The target is a galactosyldiacylglycerol synthase from Bacteroidota.

Target sequence: MVKIFDLESDQFIVDLTDEEFAALAEALEEDSIGDVDYYLHVTDVEFIEEQGTSVSLIAKLKAMLEGREDREIRFQRM

Starting nanobody, numbered sequentially rather than by an antibody scheme: QVQLVESGGGLVQPGRSLRLSCAASGYDFEDYGMAWYRQAPGKQRELVASIRRSGRTRYADSVKGRFTISRDNGKNTVYLQMNSLKPEDTAVYYCNVRGRNYWGQGTQVTVSS

Here is the predicted structure of the unmutated complex.
Amino acid sequence: MVKIFDLESDQFIVDLTDEEFAALAEALEEDSIGDVDYYLHVTDVEFIEEQGTSVSLIAKLKAMLEGREDREIRFQRM
Amino acid sequence: QVQLVESGGGLVQPGRSLRLSCAASGYDFEDYGMAWYRQAPGKQRELVASIRRSGRTRYADSVKGRFTISRDNGKNTVYLQMNSLKPEDTAVYYCNVRGRNYWGQGTQVTVSS
């Protein structure tokens, strides 16, 4: 289980399953998941969606960006 | 302080080539992937190509087979070779540290007859 927070406010946004997080990490091309922050842009979400990744993950990413062009997030692994 | 400096843009005719460079400093270049984005007037910035720290690459469908991203860790530099340029490639091109809010100032590429 991985929790996602807004980097600036520390507001909790969403949980990801380990499978969803693994898919996200691969799609974001992050070799070291030890880094705890990430800059997410709406075009990254569109690019990830084109790769045919999990529908549930895409829905969560879109919800987290609702009304925004980008968002800085922080991962917390459990 | 992270700095990314793009260069190599210009005005070229369709069918020609350009090579963009992005010189990076202020962070451990080898620890991060890098990407090229572009933004045409009136449009959102879009991902063009990315390269992992391992060298694995990915491309937007619109540039596959024409553009090649590469990196030189010894020079802290990422490149974008752009072949067979088309008018729709006209944009400001930005390099980015993947997953971080670190951007260059951009370099203009204009493809026009």

Every structure and outcome here came from computational prediction, with nothing measured in an assay.

## Mutant 1: lysines in two loops

Arg53→Lys/Asn101→Lys scored above the starting nanobody and became the incumbent. The start could not be placed reliably on the target, but the mutant could. In CDR2, Lys53 lay against the target's Asp31. In CDR3, Lys101 rested on target Tyr39 and formed a salt bridge with target Glu72. Lysine plausibly suits that spot, offering a hydrocarbon stem to the ring and a positive tip to the acid, although neither edit was tested alone.

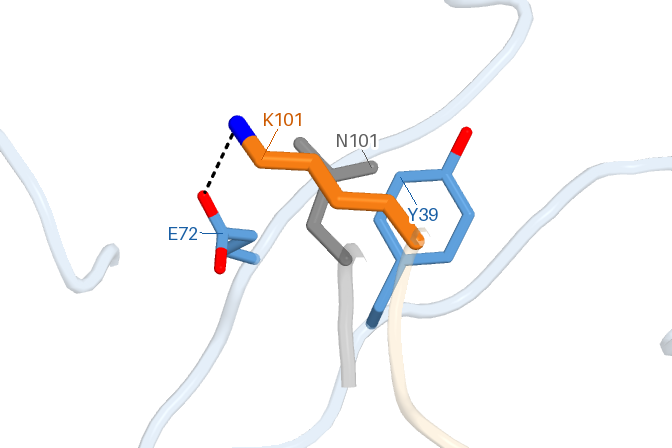
Asn101→Lys, with the old side chain in gray, the new one in orange, and target Tyr39 and Glu72 in blue. In every panel, a dashed line is a polar contact in that particular model; the discussion ignores those that don't recur across predictions.

## Mutant 2: neighbors in CDR2

Thr57→Ala/Arg58→Lys brought a large predicted gain, and both edits were carried forward. Position 57 made no lasting contact before or after. Arg58 had formed salt bridges with target Glu26 and Glu29 and hydrogen bonds to the target backbone at Glu26 and Ala27, whereas Lys58 lay against target Phe47 and Gln51.

Elsewhere, binder Tyr32 picked up contact with target Ser32 and a hydrogen bond to target Asp35, while binder Tyr37 met target Thr43. A better overall fit may have outweighed the lost salt bridges.

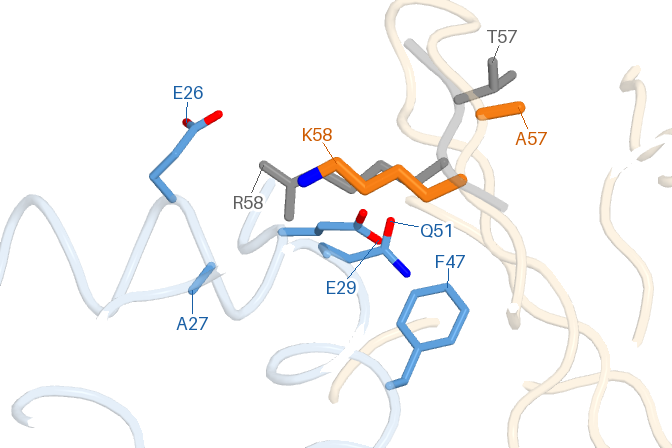
Thr57→Ala/Arg58→Lys with target Glu26, Ala27, Glu29, Phe47 and Gln51.

## Mutant 3: moving a negative charge

Asp31→Asn/Ser50→Asp scored far below the incumbent. The binder's Asp31, in CDR1, had only grazed the target, and asparagine made no persistent contact. In CDR2, Asp50 stayed against target Phe47 but lost serine's hydrogen bond to target Glu29. Binder Tyr32 also lost its contacts, though Lys53 gained a salt bridge to target Asp31. Placing a carboxylate near a glutamate is a likely cost, but the paired edits leave that unproven.

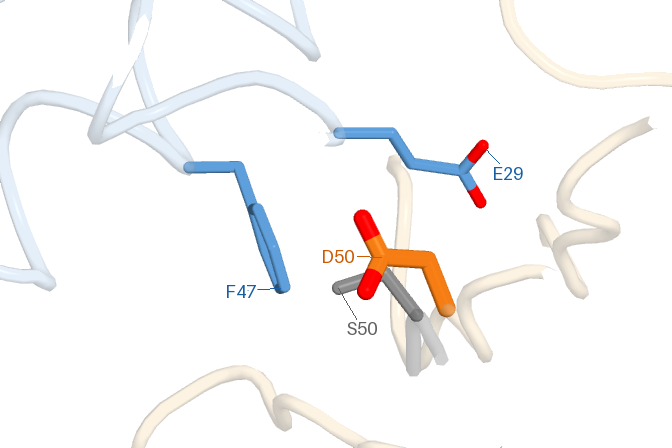
Ser50→Asp beside target Glu29 and Phe47.

## Mutant 4: leucine and tyrosine in CDR3

Gly99→Leu/Lys101→Tyr was predicted to destabilize the complex severely. Gly99 had made a backbone-to-backbone hydrogen bond with target Tyr39, the same residue that Lys101 leaned on. The mutant had no dependable placement, so its contacts could not be read. One possibility is that leucine obstructed a close approach that glycine had allowed.

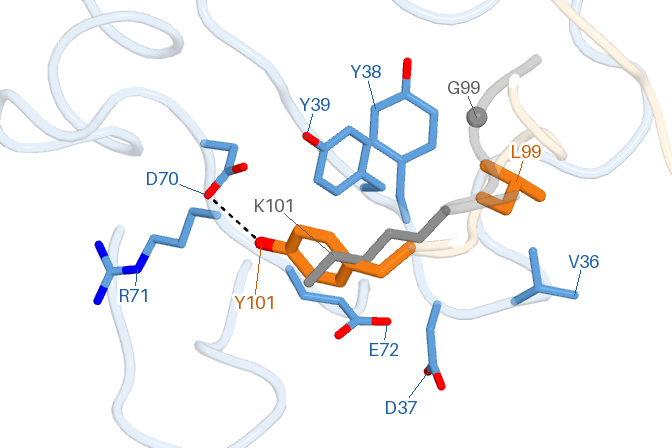
Gly99→Leu/Lys101→Tyr with nearby target residues, including Tyr38, Tyr39 and Glu72.

## Mutant 5: isoleucine at 59

With Tyr59→Ile, the modelled interaction got much weaker. This CDR2 tyrosine had hydrogen-bonded through its backbone to target Gln51, while isoleucine only brushed that residue and target Phe47. Binder Tyr32 and Tyr37 also lost the contacts gained in mutant 2. Isoleucine branches right next to the main chain, so it may have shifted the backbone enough to disturb distant parts of the interface.

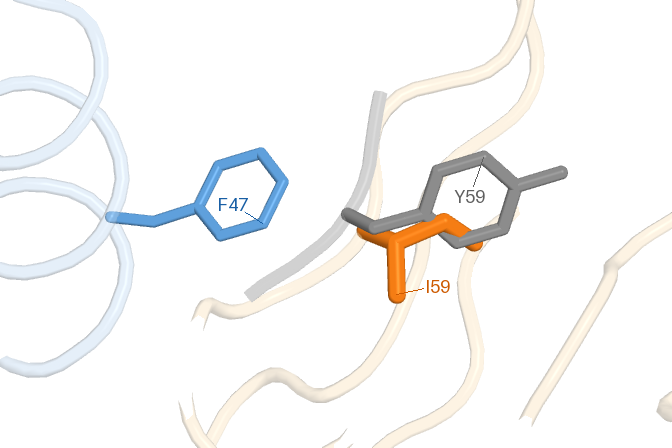
Tyr59→Ile near target Phe47.

## Mutant 6: positions 32 and 100

The predicted effect of Tyr32→Asn/Arg100→Leu was strongly negative. In CDR3, Arg100 had formed salt bridges with target Glu30, Asp35 and Asp37, and a hydrogen bond to the backbone of that last residue. Leucine, with no charge to offer these acids, merely skimmed target Tyr39. In CDR1, Asn32 kept none of tyrosine's contacts with target Ser32 and Asp35. Both edits stripped partners from the same acidic patch, so either could have contributed.

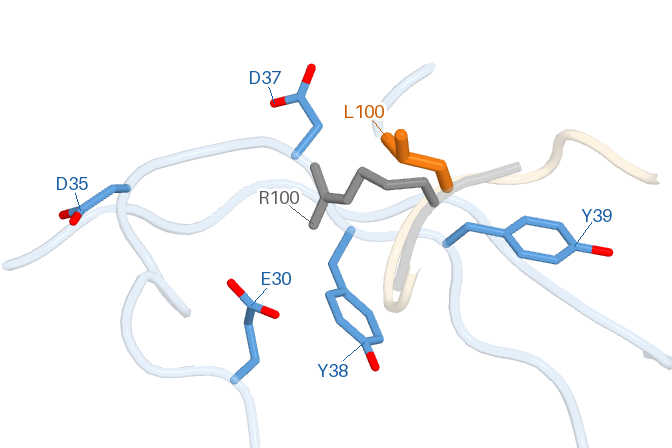
Arg100→Leu with target Glu30, Asp35, Asp37, Tyr38 and Tyr39.

## Mutant 7: tyrosines for arginines

Arg52→Tyr/Arg100→Tyr produced a large predicted loss. Arg52, in CDR2, had formed salt bridges with target Glu26 and Asp31 while lying against target Glu29, and Arg100 had served the acidic patch around target Asp35. With both replaced, the nanobody's position became uncertain. Tyrosine can donate a hydrogen bond, but that was probably a poor substitute for positive charge on so acidic a surface.

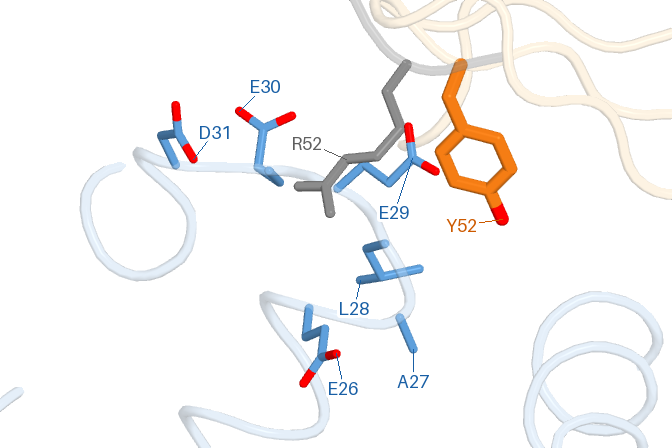
Arg52→Tyr beside the target stretch from Glu26 to Asp31.

## Mutant 8: histidine at 52

Arg52→His scored below the incumbent. Histidine kept the contact with target Glu29 but lost the salt bridges to target Glu26 and Asp31. Binder Lys53 traded its backbone hydrogen bond to that aspartate for a salt bridge, and binder Tyr32 came away from its partners. This single edit showed that Arg52 mattered in its own right, presumably because histidine is shorter and mostly uncharged.

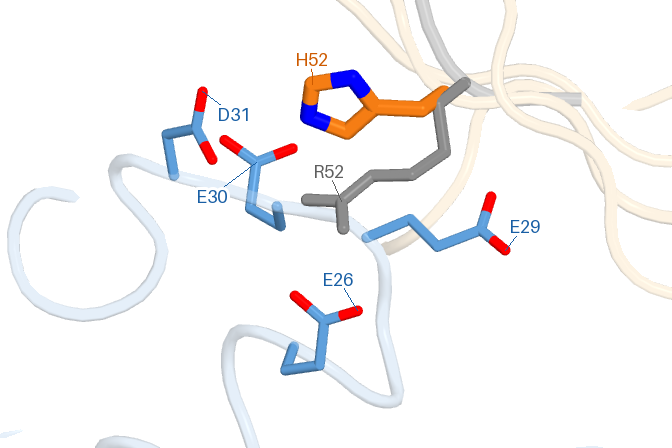
Arg52→His with target Glu26, Glu29, Glu30 and Asp31.

## Mutant 9: threonine at 56

Arg56→Thr was predicted to stabilize the complex, and this mutant became the incumbent. The CDR2 arginine had made only glancing contact with target Glu26, and threonine had no regular partner. The new contacts appeared in CDR1, where Tyr32 settled against target Asp35 and the Gly33 backbone hydrogen-bonded to target Asp31. Local contacts do not explain the gain, but an arginine at the fringe was evidently dispensable, even near an acid.

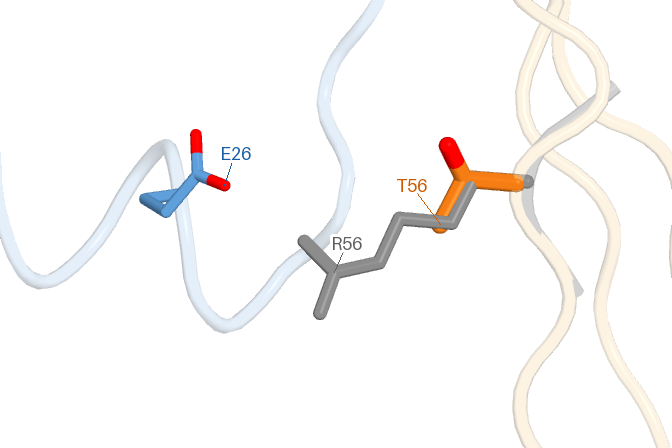
Arg56→Thr near target Glu26.

## Mutant 10: opposite charges at 33 and 50

Gly33→Arg/Ser50→Asp made the modelled interaction far weaker. In the incumbent, the Gly33 backbone bonded to target Asp31 and Ser50 to target Glu29, but the mutant found no reliable binding arrangement. Arginine may have been too bulky for glycine's place, and aspartate may have been repelled by the glutamate. Ser50→Asp had now featured in two large losses, though never by itself.

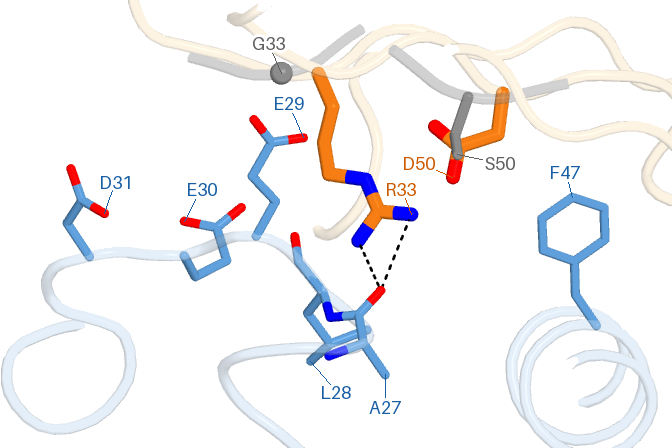
Gly33→Arg/Ser50→Asp with target residues Ala27 to Asp31 and Phe47.

## Mutant 11: glycine and proline

Tyr59→Gly/Gly99→Pro scored far below the incumbent. Both original residues had used their backbones for hydrogen bonds, Tyr59 to target Gln51 and Gly99 to target Tyr39. The mutant's structure was too uncertain to show what replaced them. Glycine loosens a chain, while proline restricts it and lacks an amide hydrogen, so either edit could have upset those bonds.

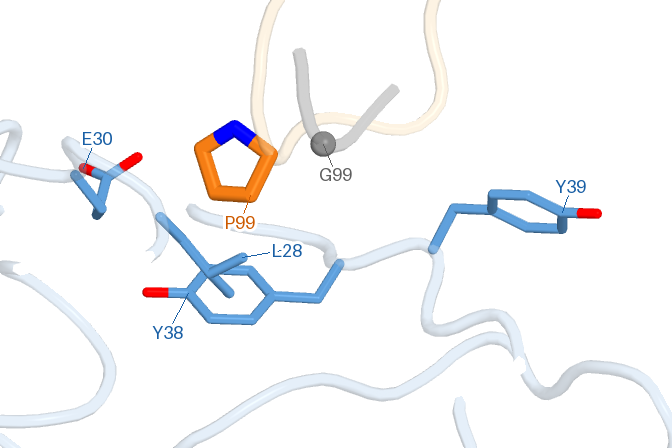
Gly99→Pro with target Leu28, Glu30, Tyr38 and Tyr39.

## Mutant 12: glutamine at 52

A large predicted loss followed from Arg52→Gln. Like histidine, glutamine stayed against target Glu29 without replacing the salt bridges to target Glu26 and Asp31. The backbones of binder Gly33 and Lys53 also let go of target Asp31, and binder Arg98 lost its hydrogen bond to target Tyr38. Together, the two single edits suggest that polarity is not enough here, and that arginine's charge and reach help hold other contacts in place.

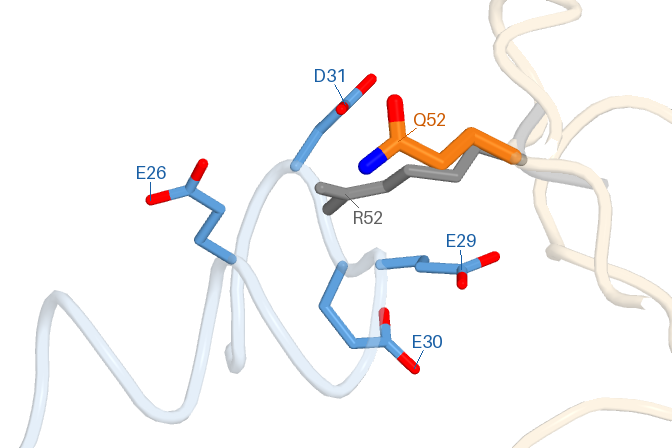
Arg52→Gln beside target Glu26, Glu29, Glu30 and Asp31.

## Mutant 13: aspartate at 33

For Gly33→Asp, the predicted effect was sharply negative. The backbone hydrogen bond to target Asp31 disappeared, and the new carboxylate sat against the like-charged target Glu29. Next door in CDR1, Tyr32 lost its hold on target Ser32 and Asp35. Repulsion and added bulk probably displaced the loop, and a new salt bridge from binder Lys53 to target Asp31 did not make up for it.

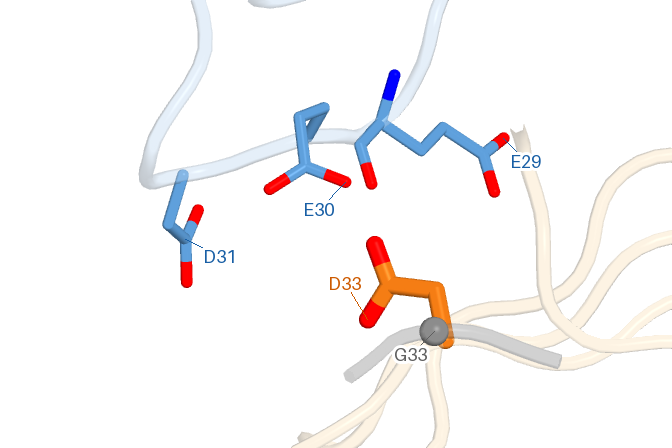
Gly33→Asp with target Glu29, Glu30 and Asp31.

## Mutant 14: aromatics at 52 and 100

Arg52→Tyr/Arg100→Trp was predicted to destabilize the complex greatly. The salt bridges of both arginines were gone, and the nanobody sat differently on the target. Tyr52 now hydrogen-bonded to target Asp44 and lay against target Phe47, while Trp100 found no consistent partner. Along with mutant 7, this suggests that one or both arginines help set the binder's orientation.

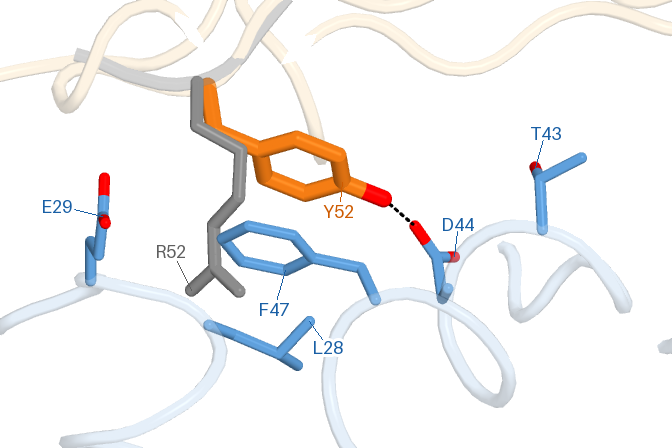
Arg52→Tyr, with the old binder laid onto the new pose, near target Leu28, Glu29, Thr43, Asp44 and Phe47.

## Mutant 15: aromatics at 53 and 98

The modelled interaction became much weaker with Lys53→Trp/Arg98→Phe. Trp53 still touched target Asp31 but lacked lysine's hydrogen bonds to it. In CDR3, Arg98 had formed salt bridges with target Glu29 and Asp44 and a hydrogen bond with target Tyr38, whereas phenylalanine simply rested against target Leu28 and Glu29. Binder Tyr32 lost its contacts too. The rings apparently could not replace the polar bonds, though the cost cannot be split between the edits.

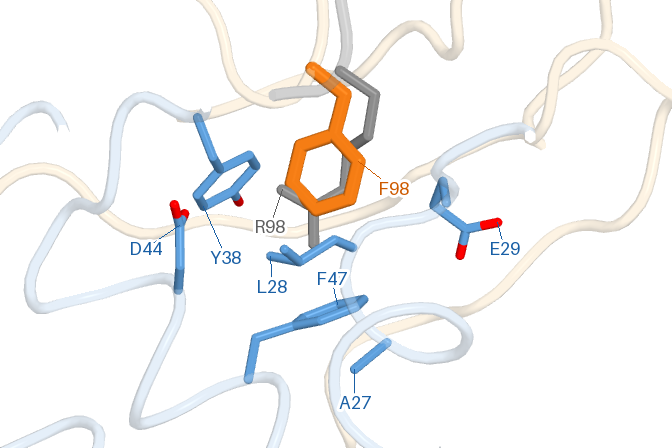
Arg98→Phe among target residues including Leu28, Glu29, Tyr38 and Asp44.

## Mutant 16: positions 31 and 99

Asp31→Asn/Gly99→Asp gave a large predicted loss. Binder position 31 remained marginal, but Asp99 lost glycine's backbone pairing with target Tyr39 and kept only a faint contact there. CDR1 lost hydrogen bonds to target Asp31 and Asp35, while new contacts formed elsewhere, including a hydrogen bond from binder Gln44 to target Glu69. Position 99 is the likelier cause, given its more direct role in the interface.

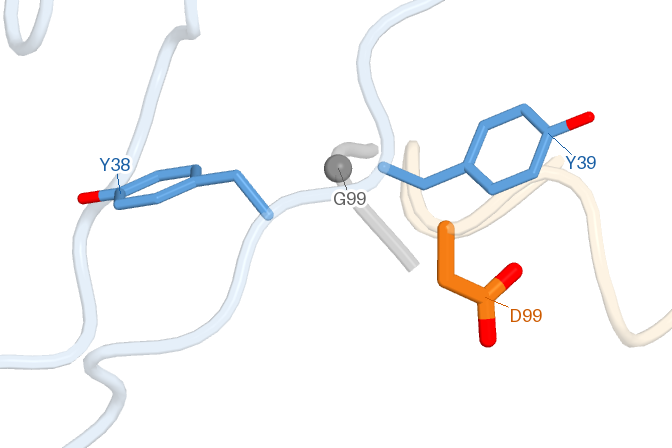
Gly99→Asp beside target Tyr38 and Tyr39.

## Mutant 17: serine at 53

Lys53→Ser scored about level with the incumbent, so lysine stayed. Serine preserved both the backbone hydrogen bond to target Asp31 and the close fit against it. Where lysine's side chain had bonded to that aspartate's backbone, serine's hydroxyl bonded to its side chain. Positive charge therefore seems optional at this CDR2 position, at least when the hydrogen bonding survives.

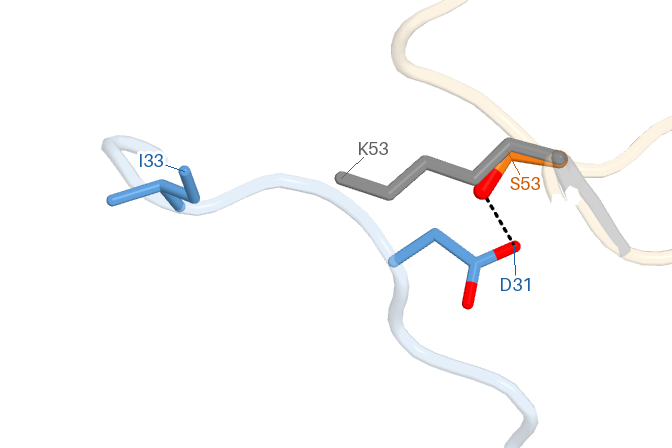
Lys53→Ser with target Asp31 and Ile33.

## Mutant 18: aliphatic residues in CDR3

Gly99→Leu/Arg100→Ile had a strongly negative predicted effect. The edits replaced both the glycine that paired with target Tyr39 and the arginine that engaged target Glu30, Asp35 and Asp37, and no trustworthy complex emerged. Greasy side chains are probably a poor match for these carboxylates. Every mutant altering either position had fared badly, although each carried a second edit.

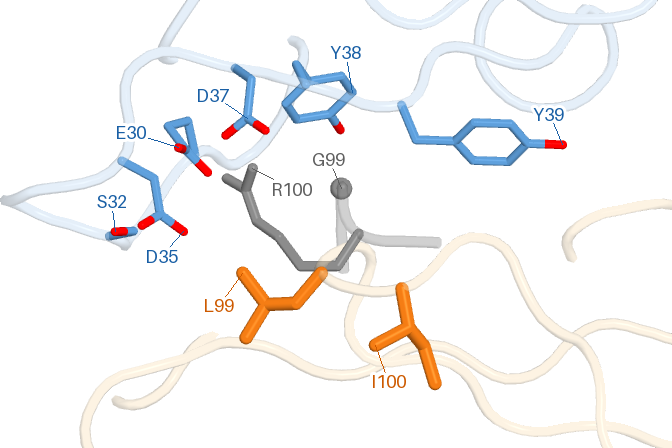
Gly99→Leu/Arg100→Ile, with the mutant laid onto the earlier design's pose, near target residues including Glu30, Asp35, Asp37 and Tyr39.

## Mutant 19: glutamine at 59

Tyr59→Gln left the modelled interaction essentially unchanged, and the incumbent was kept. Glutamine maintained the backbone hydrogen bond to target Gln51 that isoleucine had lost. The aromatic ring thus appears unnecessary. Neither tyrosine nor glutamine branches next to the main chain, which may let both support the same backbone shape.

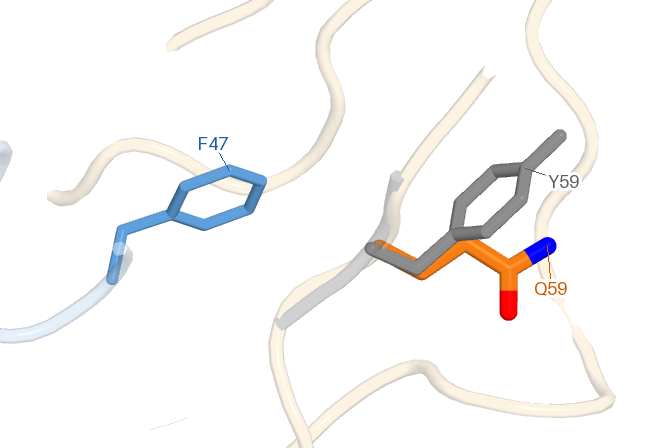
Tyr59→Gln near target Phe47.

## The final design

The best design was mutant 9, which carried Arg53→Lys/Arg56→Thr/Thr57→Ala/Arg58→Lys/Asn101→Lys. It scored far above the start, and its interface was predicted with confidence.

Final sequence: QVQLVESGGGLVQPGRSLRLSCAASGYDFEDYGMAWYRQAPGKQRELVASIRKSGTAKYADSVKGRFTISRDNGKNTVYLQMNSLKPEDTAVYYCNVRGRKYWGQGTQVTVSS

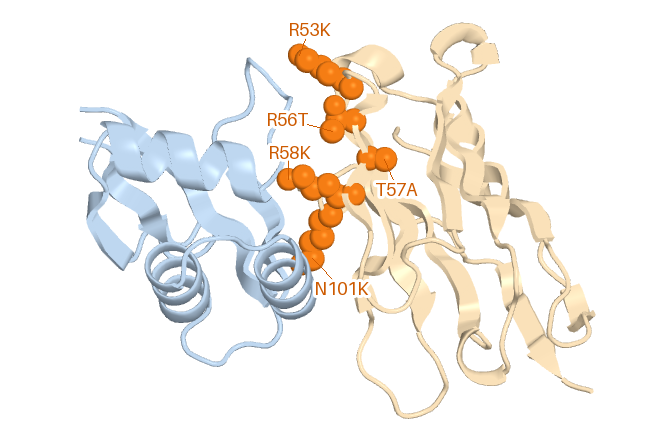
The whole final complex, with the target in pale blue, the binder in pale orange and side chains that differ from the start as orange spheres.

## What this target wants

The predictions favor positive charges placed directly against the target's acids. Binder Arg52 reached target Glu26 and Asp31, Arg98 reached target Glu29 and Asp44, and Arg100 reached target Glu30, Asp35 and Asp37. The evidence is firmest for Arg52, the only one of these edited alone. Lys101 added a salt bridge to target Glu72, while charge was dispensable at binder positions 53 and 56.

They also favor close backbone contacts, with glycine at binder positions 33 and 99 and a residue at 59, such as tyrosine or glutamine, that preserves the bond to target Gln51. Around these, the hydroxyl-bearing binder residues Tyr32, Tyr37 and Ser50 bonded to target Asp35, Asp44 and Glu29, respectively. Binder Leu47, Lys58 and Ala60 supplied hydrocarbon surface against target Phe47.

The predictions argue against acids at binder positions 33, 50 or 99, bulk in place of the interface glycines, isoleucine at 59, and neutral replacements for the arginines at 52, 98 and 100. For positions 50, 98, 99 and 100, that advice rests on paired edits and their modelled contacts.